Biochemist: The target is Glyoxalase I from Gammaproteobacteria, with this sequence: MKTSDPQENAVKKLLSELEVELRRQNLWESAPPSSHQLSSTEPFCVDTLSLPQWLQWIFIPRIKAIMDGGGVLPSNCEIAPYAEQVLPEVPEYTDRVQNLIEKIDTKLS

The starting minibinder is: MSFAEQRRLFKSNPEAKRAFREFLRLYKRKRKKNPKYTLEDALEEFRERQGDSEEMKQFIEFVERMFEAQLFFLNLQ

The predicted pose of the binder on its target:
Amino acid sequence: MKTSDPQENAVKKLLSELEVELRRQNLWESAPPSSHQLSSTEPFCVDTLSLPQWLQWIFIPRIKAIMDGGGVLPSNCEIAPYAEQVLPEVPEYTDRVQNLIEKIDTKLS
Amino acid sequence: MSFAEQRRLFKSNPEAKRAFREFLRLYKRKRKKNPKYTLEDALEEFRERQGDSEEMKQFIEFVERMFEAQLFFLNLQ
Repeated sequence: MKTSDPQENAVKKLLSELEVELRRQNLWESAPPSSHQLSSTEPFCVDTLSLPQWLQWIFIPRIKAIMDGGGVLPSNCEIAPYAEQVLPEVPEYTDRVQNLIEKIDTKLS
Repeated sequence: MSFAEQRRLFKSNPEAKRAFREFLRLYKRKRKKNPKYTLEDALEEFRERQGDSEEMKQFIEFVERMFEAQLFFLNLQ
């Protein structure tokens, strides 16, 4: 039986908050990107996805799957430095998403 | 210069933010036309367009470090 892990609990909470904020900002999509877009091998799928799309369709599901499977969470994700450069170009952007990304990076450091 | 120092330098500098956006636009456009076009190709082409100043060396290093960190994440499956 897997015991409660403070790091994992904090990450789960932050991912839930990130989803809520992406929905509030109308950045959460109802239909997935194409399989071609999702299979990009570039960092952040920078050639096929926006950062909100990458968070929704790649990052959040993958982190949840790792935690559900008892795997080791990644370290040194460094999403926040990239987000600082690209999120200001997104319509409806607020600092709330950036702040959540900063917290997630910290918990995964 | 450490990554943290580079990040701080490029976070609030309007010229650096513009450079990053121009770099991404170049990278995305070239990748769309040629899937074998690499990050290294993009950085070299951007350097050729913008010059080889100390600021450009720091920019190139910052972009490399930022994207290399993400590549480790992608390899975790």

Structural biologist: Every structure and every effect on binding we discuss is computed, not measured in an experiment.

Biochemist: What happens with F20T+L74Q in the binder?

Structural biologist: Predicted affinity is lower than for the starting design. In binder helix 2, F20 lies against target Y82, Q85 and V86, whereas the small threonine reaches only Q85. In helix 4, Q74 gains hydrogen bonds to target W54 and the backbone of E42 and F44. Those bonds may not repay the loss of a large nonpolar surface, so the start remains the best design so far.

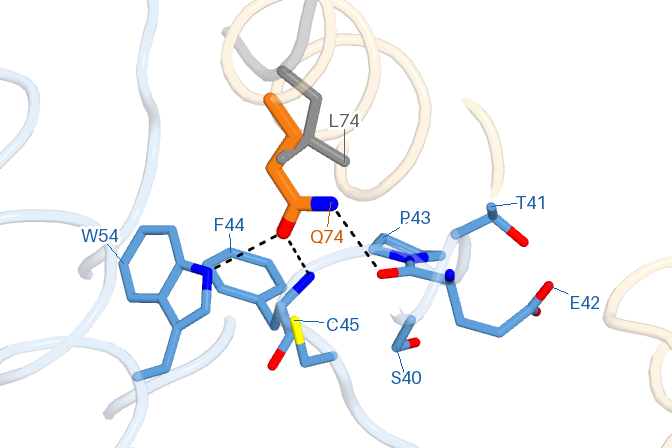
L74Q near target E42, P43, F44 and W54, with the old side chain gray, the new one orange and target residues blue. The close-ups each come from a single predicted structure, whose polar contacts are dashed; only those that persist from model to model count as bonds in the text.

Biochemist: How about F3Y+F10T, both in helix 1?

Structural biologist: This candidate has lower predicted affinity. The ring at position 3 moves from target P81 to D105, and position 10 loses its backbone hydrogen bond to target Q85. Binder K11 and K17 also lose their bonds to target E84. Threonine has the same backbone groups as phenylalanine, so I suspect a change in how the helix sits.

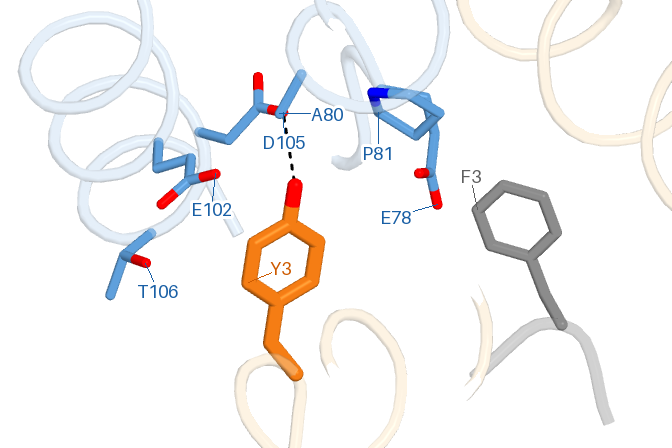
F3Y near target P81 and D105, with the old binder overlaid on the new pose.

Biochemist: And R21M+F62L?

Structural biologist: Predicted affinity comes out lower. Methionine at position 21 still touches target E89 but, being uncharged, cannot keep arginine's salt bridge. In helix 4, leucine loses the faint contact F62 makes with target Q85. Either mutation could be responsible.

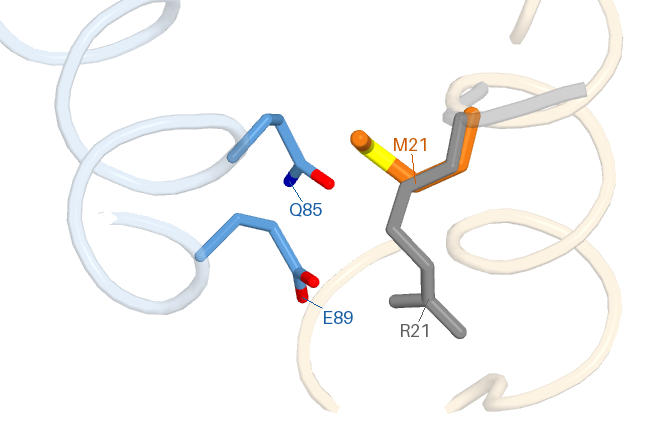
R21M beside target Q85 and E89.

Biochemist: What does M66L+Q70H do in helix 4?

Structural biologist: It leaves predicted affinity about the same. Leucine keeps methionine's contact with target Y82 but loses P81, while histidine takes glutamine's place against target P43, F44 and W54. Side chains of similar size and character seem tolerated here, though this candidate is not kept.

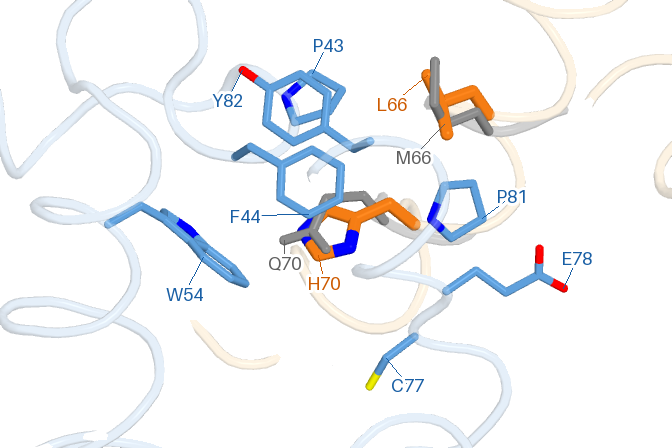
M66L+Q70H among target P43, F44, W54, P81 and Y82.

Biochemist: What about F3Y+F20I?

Structural biologist: The pair gives lower predicted affinity. Position 3 again leaves target P81, this time for E78. Isoleucine at position 20, like threonine, touches target Q85 but misses Y82 and V86. That suggests the ring's reach matters as well as its hydrophobicity, although F3Y may share the blame.

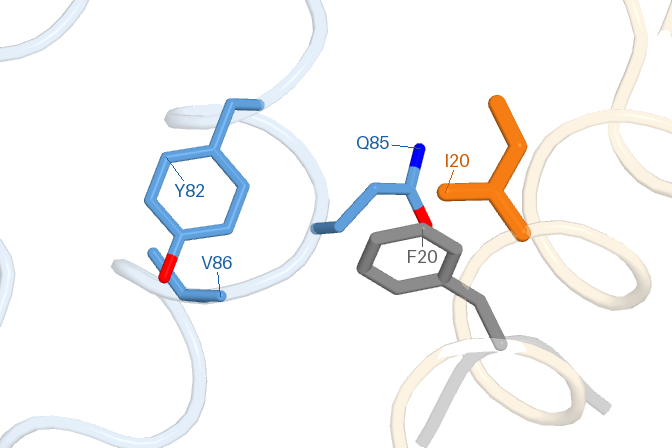
F20I facing target Y82, Q85 and V86.

Biochemist: How does R7I+R31M fare?

Structural biologist: Its predicted affinity is lower. R7 in binder helix 1 forms salt bridges with target E84 and E102, and R31 in helix 2 does so with target E42 and D47. Isoleucine instead touches target E78, and methionine V46 and D47. Nonpolar side chains probably suit these acidic patches poorly, even though binder K17 gains a salt bridge to target E84.

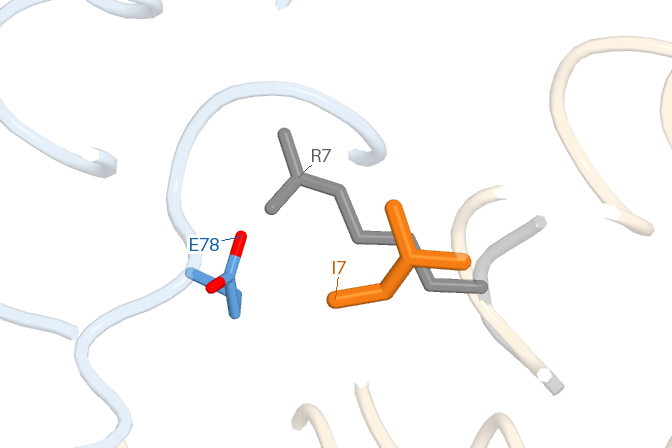
R7I near target E78, with the old binder superimposed on the new pose.

Biochemist: What comes of F67N+L71A?

Structural biologist: Lower predicted affinity, along with a shifted pose. From helix 4, F67 rests against target P43, F44 and Y82, and L71 against P43. Asparagine retains only P43, and alanine makes no stable contact. The two large hydrophobic side chains likely help seat the helix on this cluster of rings.

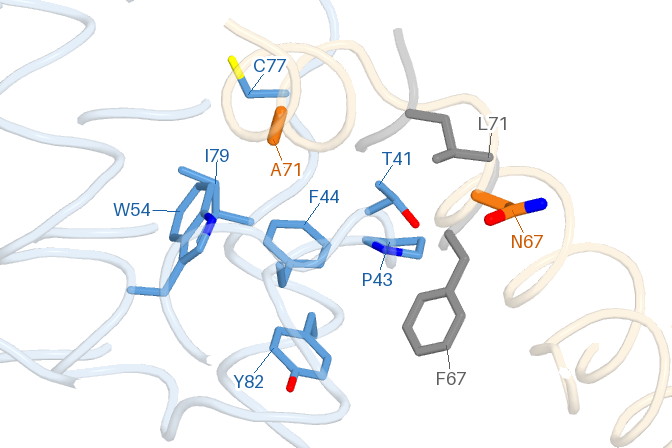
F67N+L71A beside target P43, F44 and Y82.

Biochemist: And K17S+Y27N, in helix 2?

Structural biologist: Predicted affinity is essentially unchanged, so the start stays. Position 17 trades a hydrogen bond to the backbone of target E84 for one to Q85. Asparagine keeps tyrosine's hydrogen bond to target E42 but loses its packing against E42 and V46. New contacts with those two residues, from binder L39 and F67, may compensate.

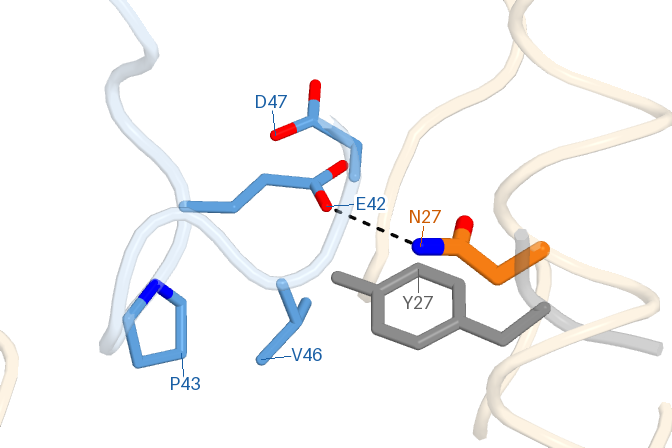
Y27N near target E42 and V46.

Biochemist: What happens with Y27F+L74M?

Structural biologist: Predicted affinity is higher, and this becomes the best design so far. Without the hydroxyl, F27 loses the hydrogen bond to target E42, but its ring lies against E42, V46 and now D47. Binder L24 also reaches target V46, while M74, like the leucine before it, only grazes the target. Closer packing along helix 2 is a plausible cause, but neither mutation can be credited alone.

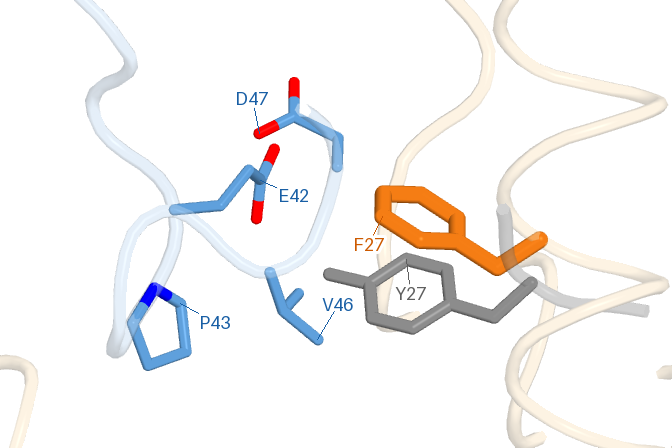
Y27F against target E42, V46 and D47.

Biochemist: With those carried forward, what does M66S+F73L do?

Structural biologist: It has lower predicted affinity than the best design so far. F73 in helix 4 occupies a largely hydrophobic pocket of target W54, F59, I63, P74 and C77. Leucine keeps only F59 and P74, though it adds a backbone hydrogen bond to target R62. Serine at position 66 leaves target P81 and Y82 for E78. Both mutations shrink the nonpolar contact, which probably explains the drop.

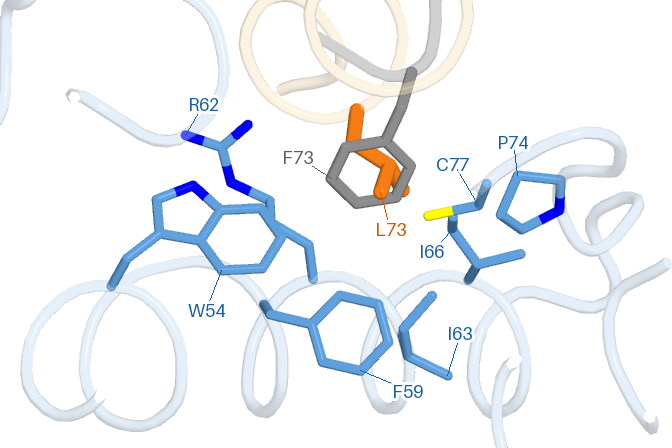
F73L among target W54, F59, R62, I63, P74 and C77.

Biochemist: How about R7K+A69T?

Structural biologist: This candidate's predicted affinity is higher, and both mutations are kept. Lysine stays against target P81 but forms its salt bridge with E78 instead of E84 and E102, while binder K11 picks up E102. Threonine touches target E78 just as alanine does. The positive charges may now be better distributed over the acidic surface, though A69T could contribute too.

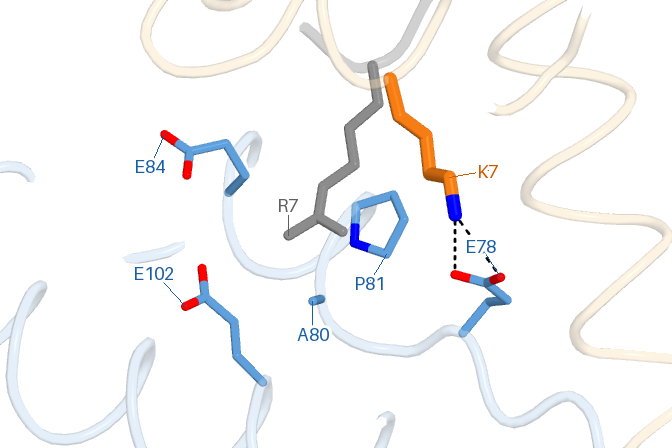
R7K near target E78, P81, E84 and E102.

Biochemist: And T69K+Q70H on top of that?

Structural biologist: Predicted affinity is higher, making this the best design so far. H70 keeps the contacts with target P43, F44 and W54 and adds a hydrogen bond to the F44 backbone. K69 only brushes target E78, with no salt bridge. Elsewhere, binder K17 settles against target Q85 and E89, and binder M74 gains a backbone hydrogen bond to target R62. The histidine's bond may help, but the earlier M66L+Q70H candidate shows neither that bond nor a gain, so context seems to matter.

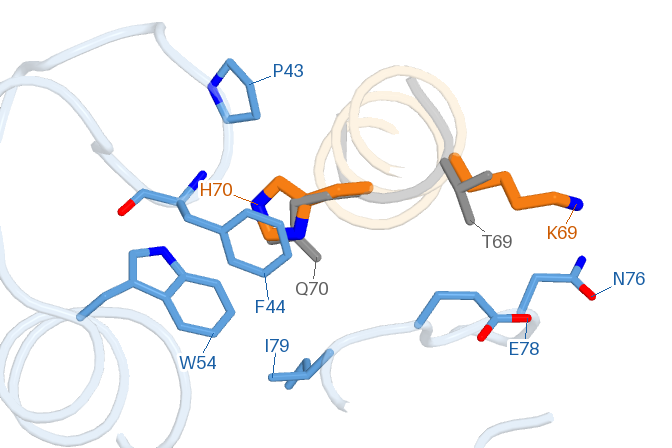
T69K+Q70H beside target P43, F44, W54 and E78.

Biochemist: From there, what does F10L+L39M give?

Structural biologist: Far lower predicted affinity. Position 10 loses its backbone hydrogen bond to target Q85, and position 39 in helix 3 keeps target P43 but loses V46. Binder K11 also gives up its salt bridge to target E102, and binder K17 its packing against target Q85 and E89. Loosening two parts of the interface together might account for so large a drop.

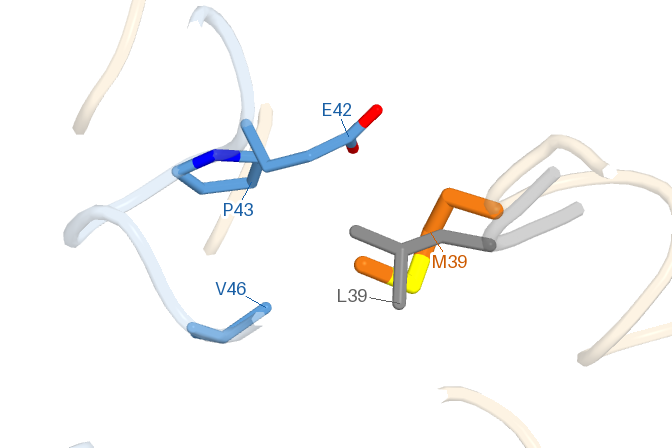
L39M near target E42, P43 and V46.

Biochemist: What about F62I+F67D?

Structural biologist: Here predicted affinity is much lower. In the best design so far, F62 covers target P81 and Q85, and F67 covers target P43, F44 and Y82. The candidate cannot be placed reliably on the target, so its contacts are unknown. Burying a charged aspartate among those rings would likely be costly, and the ring at position 62 is lost as well.

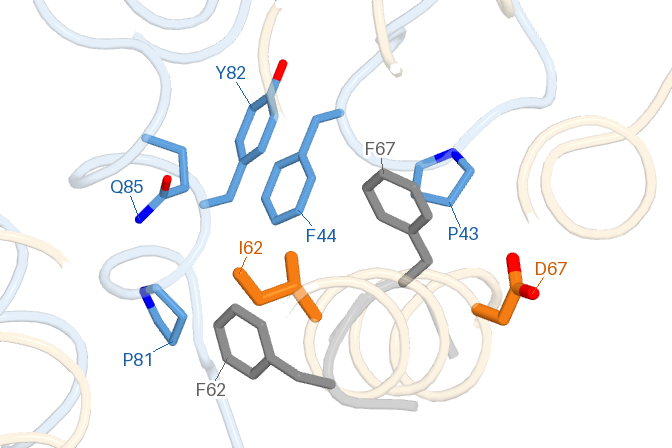
F62I+F67D with target P43, F44, P81, Y82 and Q85.

Biochemist: How does F10L+R31K compare?

Structural biologist: It is lower in predicted affinity. Lysine keeps the salt bridge to target E42 but merely touches D47, whereas arginine's broader charged group pairs with both. Position 10 again loses its bond to target Q85, so I cannot assign the drop to lysine alone.

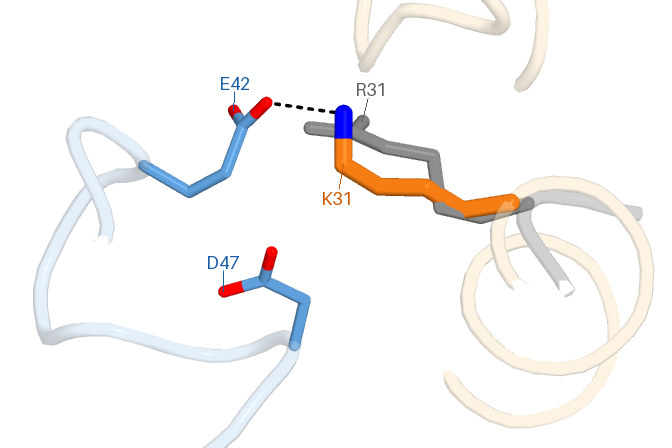
R31K facing target E42 and D47.

Biochemist: And L39P+F62W?

Structural biologist: Predicted affinity is far lower. Binder L39 normally rests on target P43 and V46, and binder F62 on target P81 and Q85, but this candidate has no trustworthy pose for comparison. Proline may distort helix 3, and tryptophan may be too bulky, though both ideas rest on general chemistry.

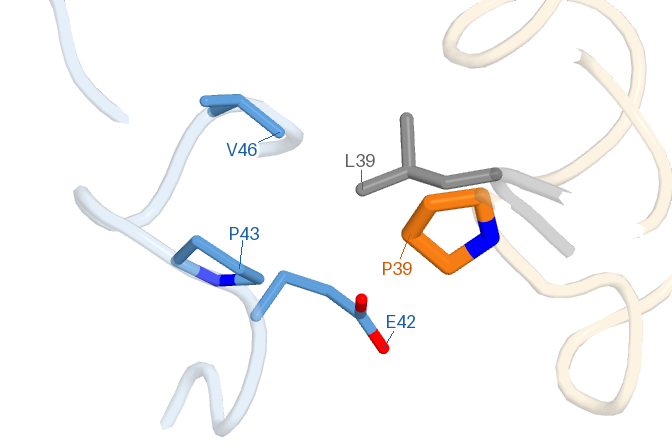
L39P with target E42, P43 and V46.

Biochemist: What does E48K+D52N do?

Structural biologist: Predicted affinity stays about level, and the mutations are not kept. Neither position 48 in helix 3 nor position 52 in the following loop has a stable contact with the target, before or after. Making the binder more positive away from the interface appears to offer little.

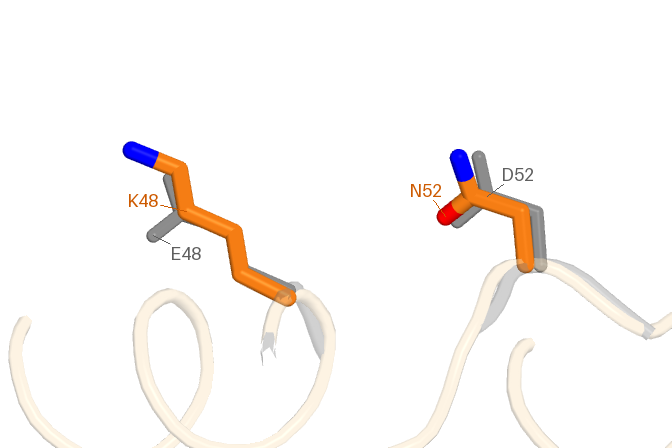
E48K+D52N, with no target residue close enough to be drawn.

Biochemist: How about F10L+E40M?

Structural biologist: That gives lower predicted affinity. Position 40 in helix 3 makes no lasting contact with either side chain. L10 once more lacks the bond to target Q85, and binder K17 loses its packing against target Q85 and E89. The recurring pattern suggests that phenylalanine helps position this stretch of backbone, although F10L never appears alone.

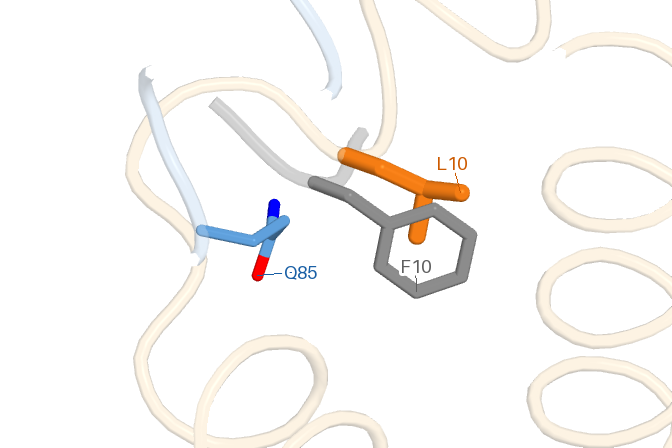
F10L beside target Q85.

Biochemist: And S12I+A16L?

Structural biologist: Predicted affinity is lower with this pair. S12, in the loop after helix 1, forms hydrogen bonds to target E84 through both backbone and side chain. Isoleucine, which has no hydroxyl, keeps neither. Leucine at position 16 loses alanine's faint contact with target Q85, and binder F10 loses its bond there too. This turn may accommodate small residues more easily.

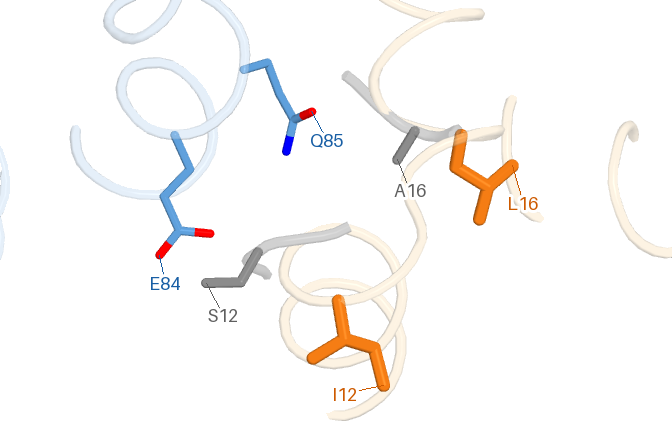
S12I+A16L near target E84 and Q85.

Biochemist: Which design comes out best overall?

Structural biologist: The one carrying R7K+Y27F+A69K+Q70H+L74M relative to the start. Its predicted affinity is far higher than the starting design's, and its interface is modelled with confidence. Its sequence is: MSFAEQKRLFKSNPEAKRAFREFLRLFKRKRKKNPKYTLEDALEEFRERQGDSEEMKQFIEFVERMFEKHLFFMNLQ

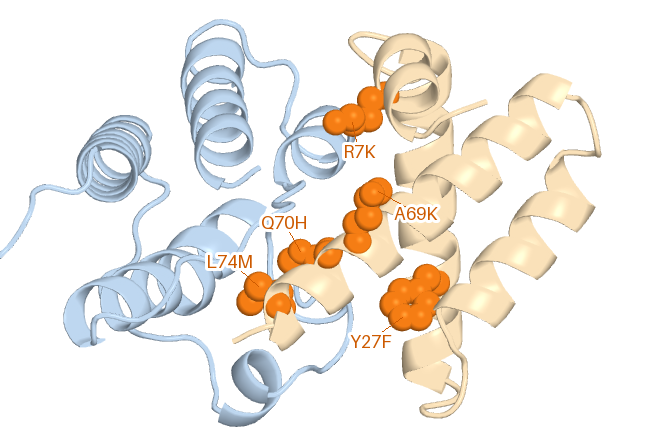
The whole final complex, with the target pale blue, the binder pale orange and side chains that differ from the start as orange spheres.

Biochemist: So what does this target want from a binder?

Structural biologist: The predictions favor a hydrophobic center bordered by well-placed positive charges, though paired mutations make each position's role an inference. In the center, they favor phenylalanine at binder position 20 against target Y82, Q85 and V86, at 62 against P81 and Q85, at 67 against P43, F44 and Y82, and at 73 by F59 and P74. Leucine suits binder position 39, and methionine or leucine suits 66. Binder F27 is favored together with M74, and H70 together with K69.

At the edges, the predictions favor lysines at binder positions 7 and 11 for target E78, E84 and E102, and arginine at 31 for target E42 and D47. They also favor keeping binder F10 and S12, which hydrogen-bond to target Q85 and E84. They argue against shrinking the central rings or making them polar, removing charges that face acidic residues, crowding the turn after helix 1, and combining a proline in helix 3 with a larger ring at position 62.